# Side-chain replacements in a minibinder against a YdhG-like protein

The target is a bacterial YdhG-like domain-containing protein.

Target sequence: MNKSVDNYFIEGCGRCPLGGTPDCKVHSWTSELELLRKIVLNCGLTEESKWGAPCYTFQNKNILMVSALKEYCCISFFKGSLLSDDKNLLVKPGPSSQAARLFKFKNIDEIIKIEDDIRAYIFEAIEVEKAGIKIQFRKNPEPIPEEFEAKLEKDPFLKTAFEALTPGRQRSYILHFSQPKQSKTRTSRVEKCIPQILNGKGLNDR

Starting minibinder sequence: MFERFKGMNAADYTEDEYSELFDVLMDWFMKYVEDNPNAAALYEKVSKYSKAELTAFLQKMISGDPEAYLQ

Computed backbone of the complex, before any changes:
């Protein structure tokens, strides 16, 4: 066990005013964090302290972090966008997060129920790192709406065609898809535009 | 990469905003570390930061020009 990481589970990361006190949110997740740490260590990762928190590496490459927040505890994969996630278990931390994806857990039963999946995802993350697969960072700052992101993940031809468009054309589609407030309307807009994107056309091209 | 956070104070973020800002910093490092020795050296230094040092560093990235660290 790494003593610096042991201190995280006792004192927390010190990010909030409660860090190092009995009221620190890491104490709310003691059983969950212990189980997560056990699962992660059993996958053969090296435990290190980075940025004041538990960081797990393979051959000196960052794979994941374990941490506690007010509303949940989590495993966050540094290159989570490269994982297949066929069971849709990972969430994107926020609209600006391009690579990171995380498991969120609100109780120990949620961890127990998917323990085998957690291990499988960790092994996939190790294989991604061994293969040297790199994140392709987006040129546009606007987040892709989830309805379009899902289509891109399922259709490599669509993804290739969209990425070949100029940044301005990409931005126009993203804004068009993001405008509706209802998910079914966003999905309808995405589906209508697929043929244009596949043909290398912008939103308003003839 | 840090455009959403320009003009904000990192010390005042919610947990989710701070976590997202951390992810943006990790994306920035992943983009540059393999091809830029200054980014690689910075990464090694920042990885050893305390929470207080990391928060101050994130504020510099938001309020300044991140590209300045590359040369």
């Amino acid at each position: 066990m790494n003593k610096s990481v042991d201190n995280y589970f006792i004192e927390g990361c010190g990010r909030c005013p409660l860090g190092g006190t009995p009221d620190c949110k890491v104490h709310s997740w003691t059983s969950e964090l212990e189980l997560l740490r056990k699962i992660v260590l059993n996958c053969g990762l090296t435990e290190e302290s980075k940025w004041g928190a538990p960081c797990y590496t393979f051959q000196n490459k960052n794979i994941l972090m374990v941490s506690a927040l007010k509303e949940y505890c989590c495993i966050s994969f540094f290159k989570g966008s490269l994982l297949s996630d066929d069971k849709n278990l990972l969430v994107k931390p926020g609209p600006s997060s391009q690579a990171a994806r995380l498991f969120k857990f609100k109780n120990i039963d949620e961890i127990i129920k998917i323990e085998d999946d957690i291990r499988a995802y960790i092994f996939e993350a190790i294989e991604v790192e061994k293969a040297g697969i790199k994140i392709q960072f987006r040129k546009n700052p606007e987040p892709i709406p989830e309805e379009f992101e899902a289509k891109l993940e399922k259709d490599p031809f669509l993804k290739t065609a969209f990425e070949a468009l100029t940044p301005g054309r990409q931005r126009s589609y993203i804004l068009h898809f993001s405008q509706p407030k209802q998910s079914k309307t966003r999905t309808s807009r995405v589906e209508k535009c697929i043929p244009q994107i596949l043909n290398g056309k912008g939103l308003n091209d003839r | 990469m840090f455009e959403r956070f320009k003009g904000m104070n990192a010390a005042d973020y919610t947990e989710d905003e701070y976590s997202e800002l951390f992810d943006v910093l990790m994306d920035w490092f992943m983009k540059y570390v393999e091809d830029n020795p200054n980014a690689a050296a910075l990464y090694e230094k920042v990885s050893k930061y305390s929470k207080a040092e990391l928060t101050a560093f994130l504020q510099k990235m938001i309020s300044g020009d991140p590209e300045a660290y590359l040369q």

All structures and binding outcomes described here are computational predictions, and none has been measured in an experiment.

## 1. Y13→L

Replacing the binder's loop residue Y13 with leucine increases predicted affinity. The tyrosine has no steady partner, and the leucine only grazes target R15. Elsewhere, binder V46 gains a backbone hydrogen bond to target W51, so the benefit may come indirectly from how the binder settles. This mutant becomes the parent sequence, the best design so far, on which further replacements are made and against which they are judged.

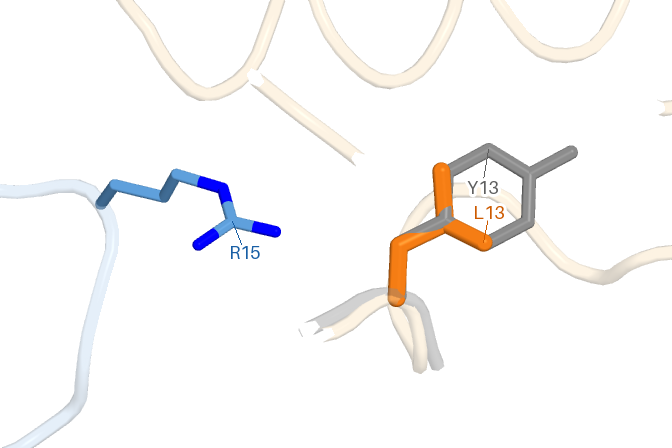
Y13→L beside target R15, with the old side chain in gray, the new one in orange and the target in blue. Here and below, any dashes link polar atoms that lie close in one sampled model; some don't hold up in repeat predictions, and the text doesn't count them.

## 2. E34→R and L54→K

With E34→R and L54→K together, computed binding goes down sharply. In the parent sequence, loop residue E34 forms a salt bridge with target K134, and L54 in helix 3 rests against target W51. The mutant adopts a different pose, in which R34 lies against target M65, S76 and F78 and K54 has no stable contact.

Either reversing a paired charge or putting a charge into a hydrophobic contact could be responsible. Neither replacement is kept.

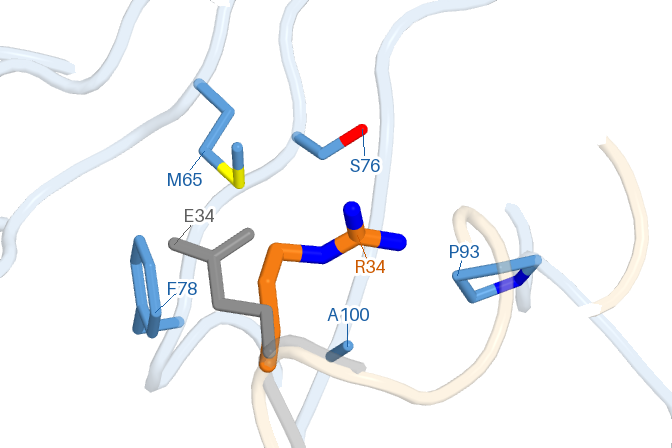
E34→R near target M65, S76 and F78, with the old binder laid onto the new pose.

## 3. M30→K

M30→K, in binder helix 1, greatly reduces predicted binding and is dropped. Methionine nestles among target F78, K79, A99 and F137, whereas lysine retains only F137. The pose shifts, and binder Y18 loses contact with target R15. Both side chains are long and flexible, so the likely problem is the cost of taking lysine's charge out of water into a largely nonpolar site beside target K79.

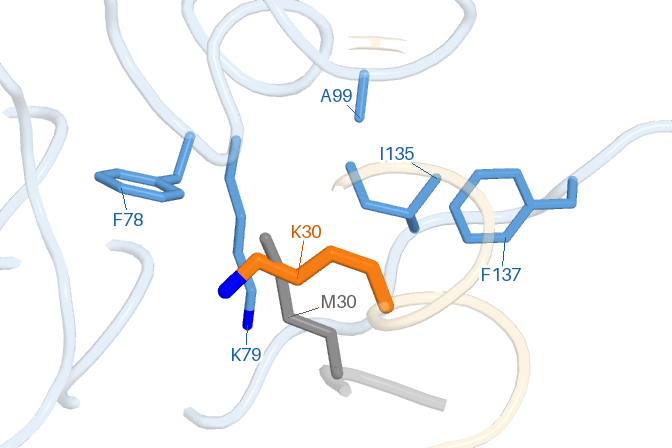
M30→K among target F78, K79, A99 and F137.

## 4. S19→L and S47→E

The mutant carrying S19→L and S47→E is predicted to bind more tightly. In helix 1, S19 only brushes target L69, while the larger leucine reaches target P93. In helix 2, E47 stays against target K50 and W51, exchanging serine's backbone hydrogen bond with W51 for a salt bridge with K50.

Binder A10 also gains a backbone hydrogen bond to target R15, and binder F22 meets target F78, although binder Y43 leaves W51. The added nonpolar contact and the charge pair are both plausible contributors, but their effects cannot be separated. Both replacements enter the parent sequence.

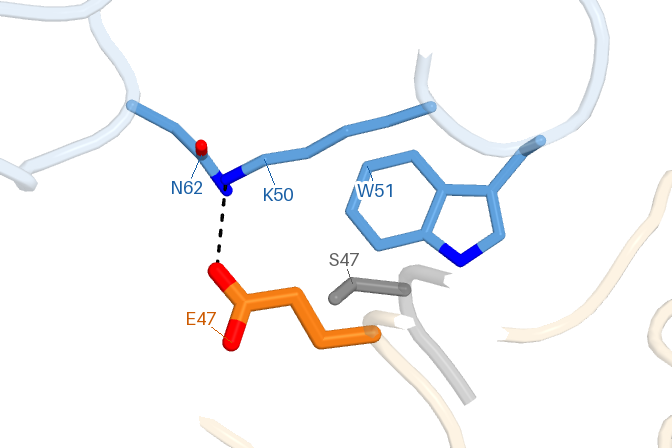
S47→E beside target K50, W51 and N62.

## 5. M1→L and L19→F

Predicted affinity decreases when M1→L is combined with L19→F. The binder's first residue trades a faint contact with target Q98 for contact with P141. F19 leaves target P93 for L69, C74, S76 and L102. Meanwhile, binder K51 loses its contact with target C13 and its hydrogen bond to the backbone of target W51.

A side chain that touches more of the target does not guarantee a better design, though either replacement could cause this decline. The parent sequence stands.

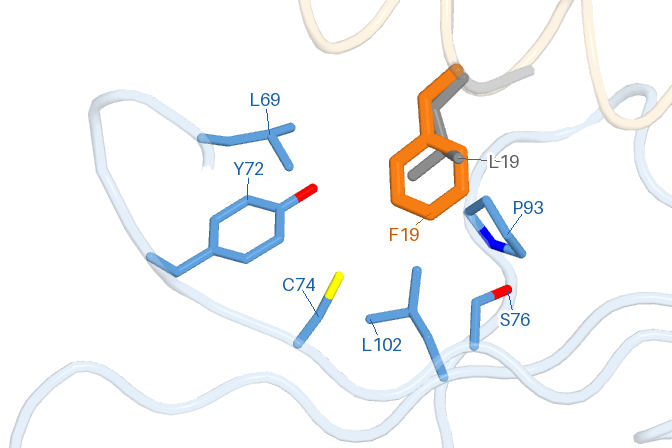
L19→F among target L69, C74, S76, P93 and L102.

## 6. E20→H

E20→H in helix 1 leaves predicted binding essentially unchanged and is not adopted. Like glutamate, histidine lies along the target's G94–S96 loop and hydrogen-bonds to the S96 backbone. It loses the bond to the S96 side chain and adds contact with target P93, while binder L19 and K51 lose contacts. A negative charge appears unnecessary at this position.

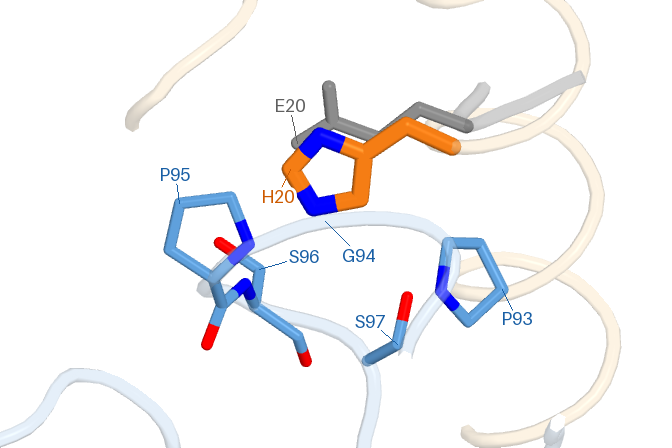
E20→H along the target loop from P93 to S97.

## 7. A10→V and L19→F

Pairing A10→V with L19→F gives about the same computed binding as the parent sequence. Loop position 10 bonds to target R15 through its backbone, which valine can also do. F19 again reaches target L69, C74, S76 and L102, this time retaining P93. Binder L13 loses a backbone hydrogen bond to R15, and binder K51 loses the same contacts as in mutant 5.

Phenylalanine at 19 is therefore tolerable in some settings, but neither pairing shows a benefit. Both replacements are set aside.

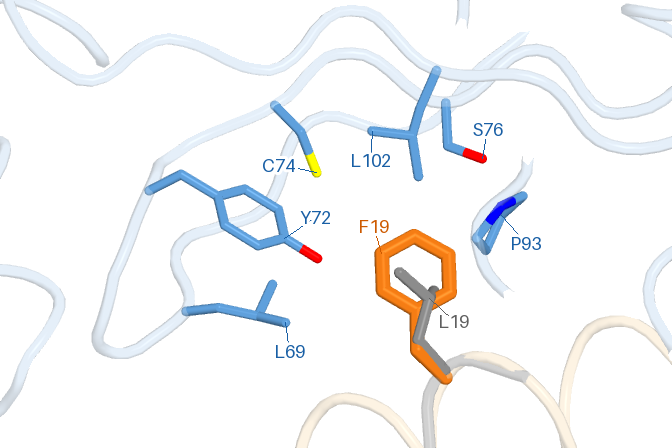
L19→F with target L69, Y72, C74, S76, P93 and L102.

## 8. D35→E

Predicted affinity holds steady with D35→E. Neither acid makes a lasting contact with the target from this binder loop, so lengthening the side chain while preserving its charge probably has little to affect. The parent sequence keeps D35.

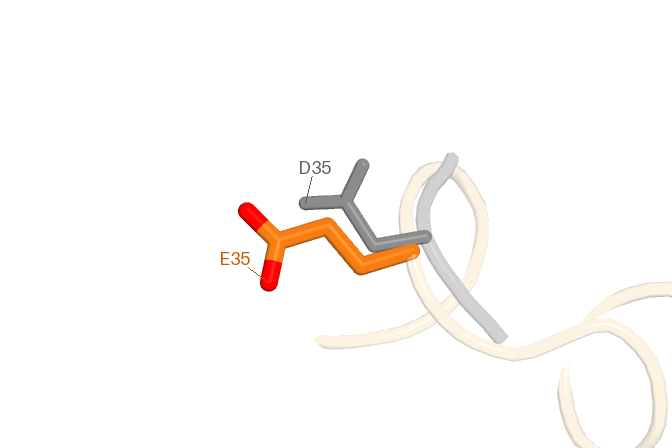
D35→E, with no target residue near enough to be drawn.

## 9. K31→L

K31→L, in helix 1, makes little difference to computed binding and is not retained. Both residues lean on target F137, although binder M30 loses contact with target F78 in the mutant. Lysine's hydrocarbon stem may already supply the nonpolar surface that leucine offers.

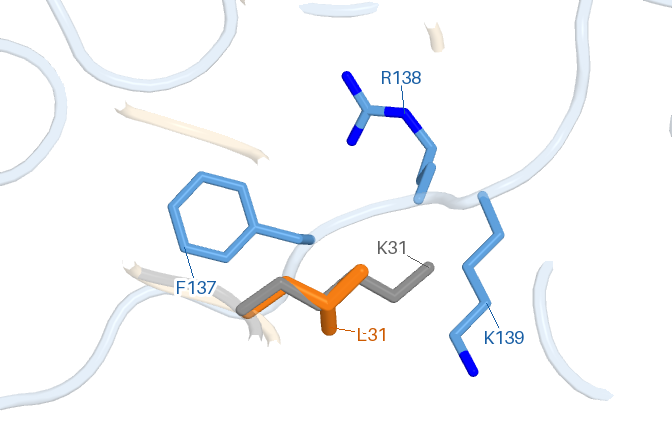
K31→L near target F137, R138 and K139.

## 10. D23→P and L54→E

The mutant with D23→P and L54→E is predicted to bind more weakly. D23, in helix 1, touches target P93, S97 and A100 and hydrogen-bonds to S97, while proline keeps only P93. E54 gives up leucine's contact with target W51 and forms a salt bridge with target R15. Despite some new contacts elsewhere, binder A10 and L13 lose their backbone hydrogen bonds to R15.

Proline lacks the backbone NH that a helix uses for hydrogen bonding, and glutamate is a poor substitute for leucine against an aromatic ring. Either could explain the result, and both are discarded.

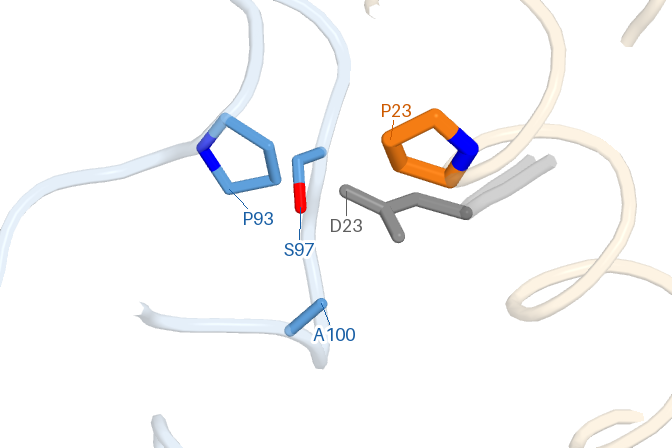
D23→P facing target P93, S97 and A100.

## 11. R4→K

After R4→K, predicted binding is about the same. Arginine in this binder loop lies against target P95, whereas lysine only skims P95 and S96. The arginine contact seems to contribute little, and the parent sequence stays as it is.

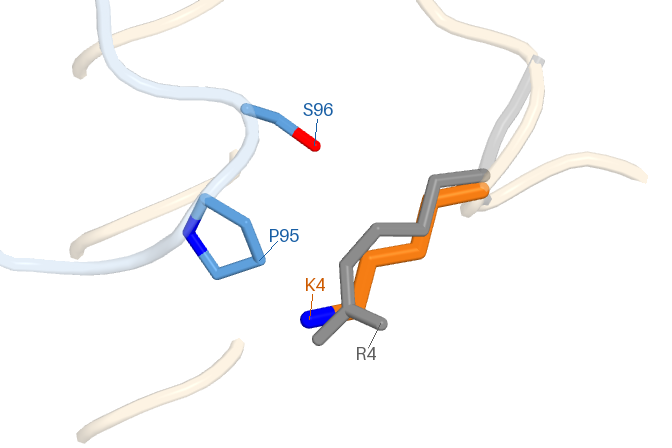
R4→K beside target P95 and S96.

## 12. D23→V and E34→D

Computed binding stays level with D23→V and E34→D, so neither is carried forward. Valine maintains contact with target P93, S97 and A100 but cannot make aspartate's side-chain hydrogen bond. D34, though shorter than glutamate, preserves the salt bridge with target K134. Binder E47 gains a hydrogen bond to target N62, while binder M30 and K51 lose contacts.

Unless opposing effects cancel, position 23 does not need its hydrogen bond, and position 34 accepts either acid.

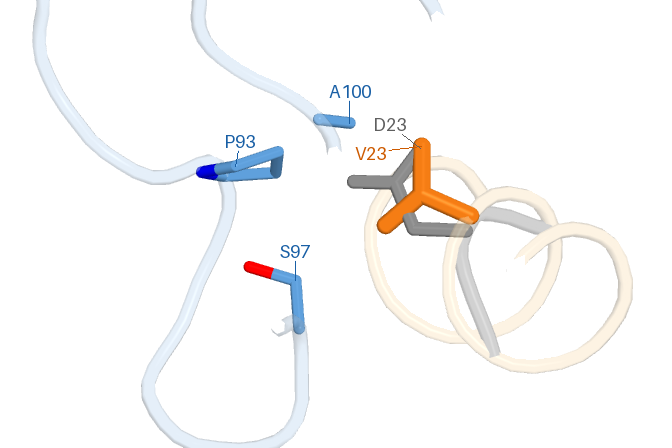
D23→V against target P93, S97 and A100.

## 13. K51→F

K51→F in helix 3 has no appreciable effect on predicted affinity. Lysine touches target C13, R15 and W51 and hydrogen-bonds to the W51 backbone, whereas phenylalanine keeps only R15. Binder A10 also loses its bond to R15, and binder L19 moves from target P93 to L69. The lysine's extra contacts appear dispensable, but with nothing gained, K51 stays.

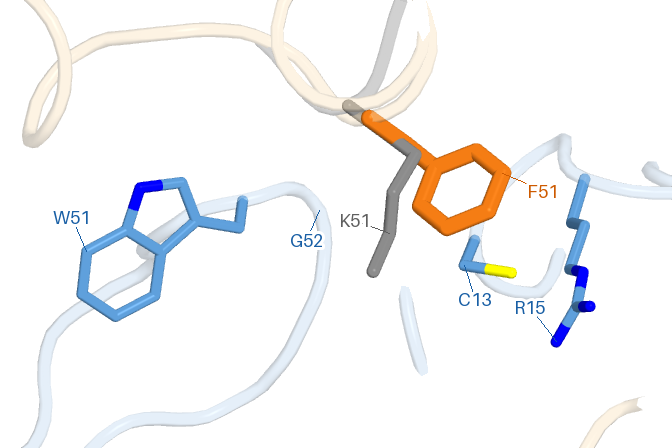
K51→F near target C13, R15, W51 and G52.

## 14. Y43→F

Removing a hydroxyl group from helix 2 with Y43→F leaves predicted binding much as it is. The tyrosine's hydrogen bond to target N62 disappears, as do binder K51's contact with target C13 and its bond to target W51. Binder E47 picks up a hydrogen bond to N62, which may compensate. The parent sequence retains Y43.

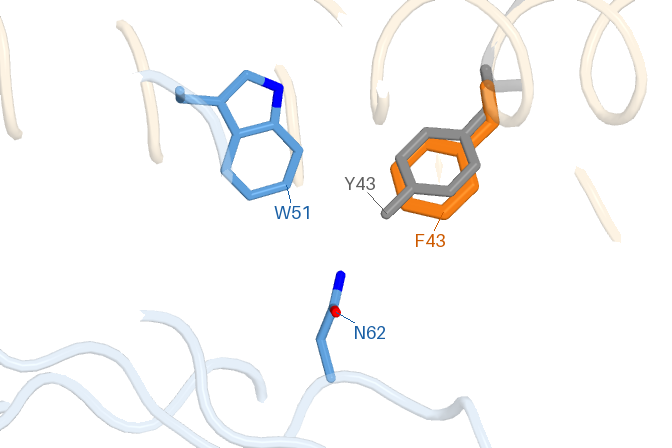
Y43→F beside target W51 and N62.

## 15. E3→F and D16→A

Together, E3→F and D16→A leave predicted affinity roughly unchanged. Binder loop position 3 loses contact with target P141, and position 16 in helix 1 loses its hydrogen bond to target Y72. Neither new side chain finds a steady partner, which suggests that the original interactions are minor. The pair is not kept.

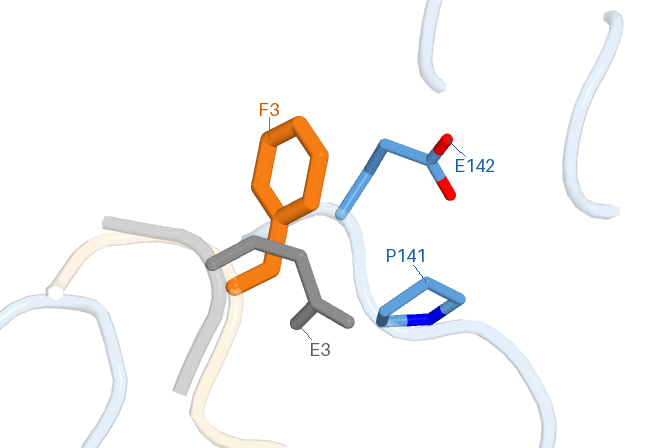
E3→F near target P141 and E142.

## 16. D23→F

With D23→F, computed binding goes up. Phenylalanine gives up aspartate's hydrogen bond to target S97, keeps P93 and A100, and extends to S76 and F78. Binder E20 and V24 gain contacts with target P93 and S97 respectively, while binder L19, M30 and K51 lose some of theirs.

Valine is also nonpolar, yet mutant 12 shows no gain, so the advantage probably comes from the ring's greater reach, including its contact with aromatic F78. F23 joins the parent sequence.

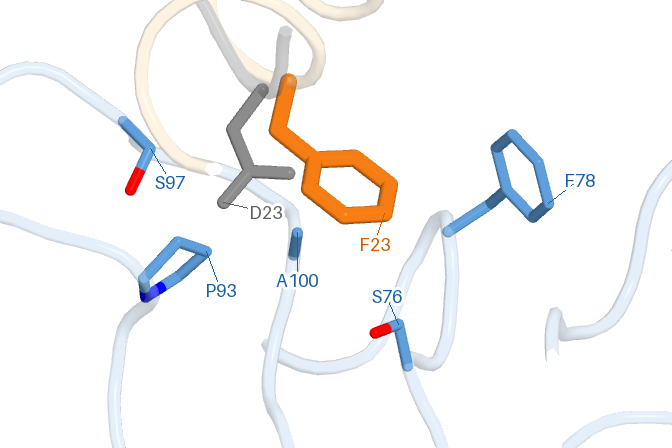
D23→F among target S76, F78, P93, S97 and A100.

## 17. D27→H and L54→I

Predicted binding is effectively unchanged by D27→H with L54→I. In helix 1, histidine loses aspartate's hydrogen bonds to the backbone of target Q98 and A99 but lies against both residues and F137, perhaps making up the difference. Isoleucine preserves the nonpolar contact with target W51 that lysine and glutamate lose at position 54.

Among other adjustments, binder Y43 returns to W51, binder K51 comes close to the like-charged target R15, and binder F22, F23 and V24 shed contacts. Neither replacement is adopted.

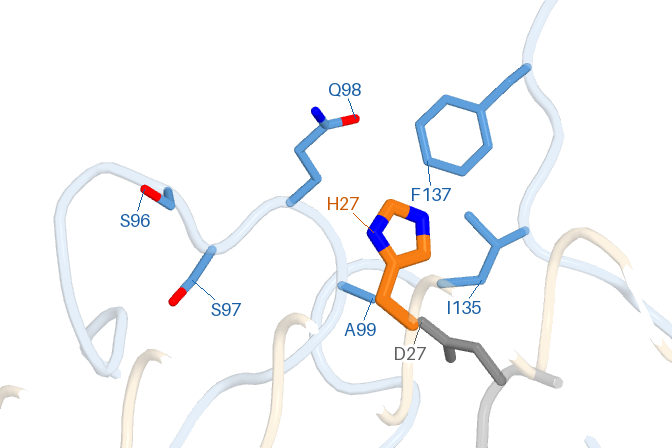
D27→H beside target Q98, A99 and F137.

## What this target wants from a binder

The best design overall is mutant 16, which carries Y13→L, S19→L, D23→F and S47→E. It is predicted to bind far more tightly than the starting sequence, and its interface is modelled with confidence.

Final sequence: MFERFKGMNAADLTEDEYLELFFVLMDWFMKYVEDNPNAAALYEKVEKYSKAELTAFLQKMISGDPEAYLQ

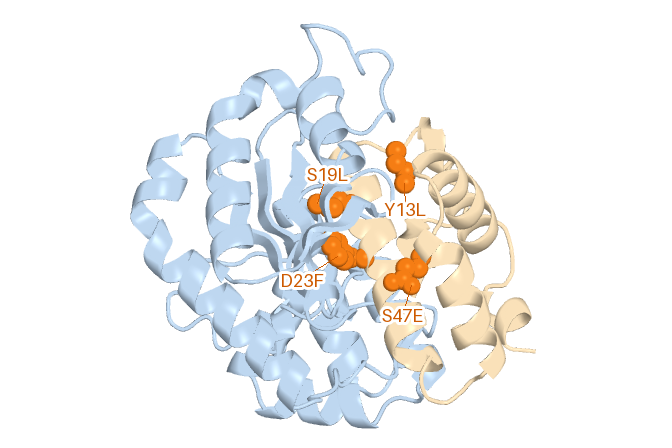
The final complex, with the target in pale blue, the binder in pale orange and the side chains that differ from the start as orange spheres.

The predictions favor a nonpolar face on binder helix 1. F22 and M26 cover target W51 and F78, a large aromatic residue at 23 spans target S76, F78, P93 and A100, and an uncharged M30 sits against target K79 and F137. Leucine or isoleucine at 54 adds to the cover of W51. Leucine is preferred to tyrosine at 13, and L19 with E47 is favored as a pair, while phenylalanine at 19 shows no advantage.

Around this core, the modelled interface matches binder acids with target lysines: E15 with K25, E34 or D34 with K134, and E47 with K50. The roles of binder E15, F22 and M26 rest on contacts alone, since they are never replaced. Binder positions 3, 4, 10, 16, 20, 27, 31, 35, 43 and 51 tolerate the replacements tried, even where a hydrogen bond is lost.

The predictions most clearly disfavor lysine at 30. A charge at 54, arginine at 34 and proline at 23 are also best avoided, although the evidence against each comes only from double mutants.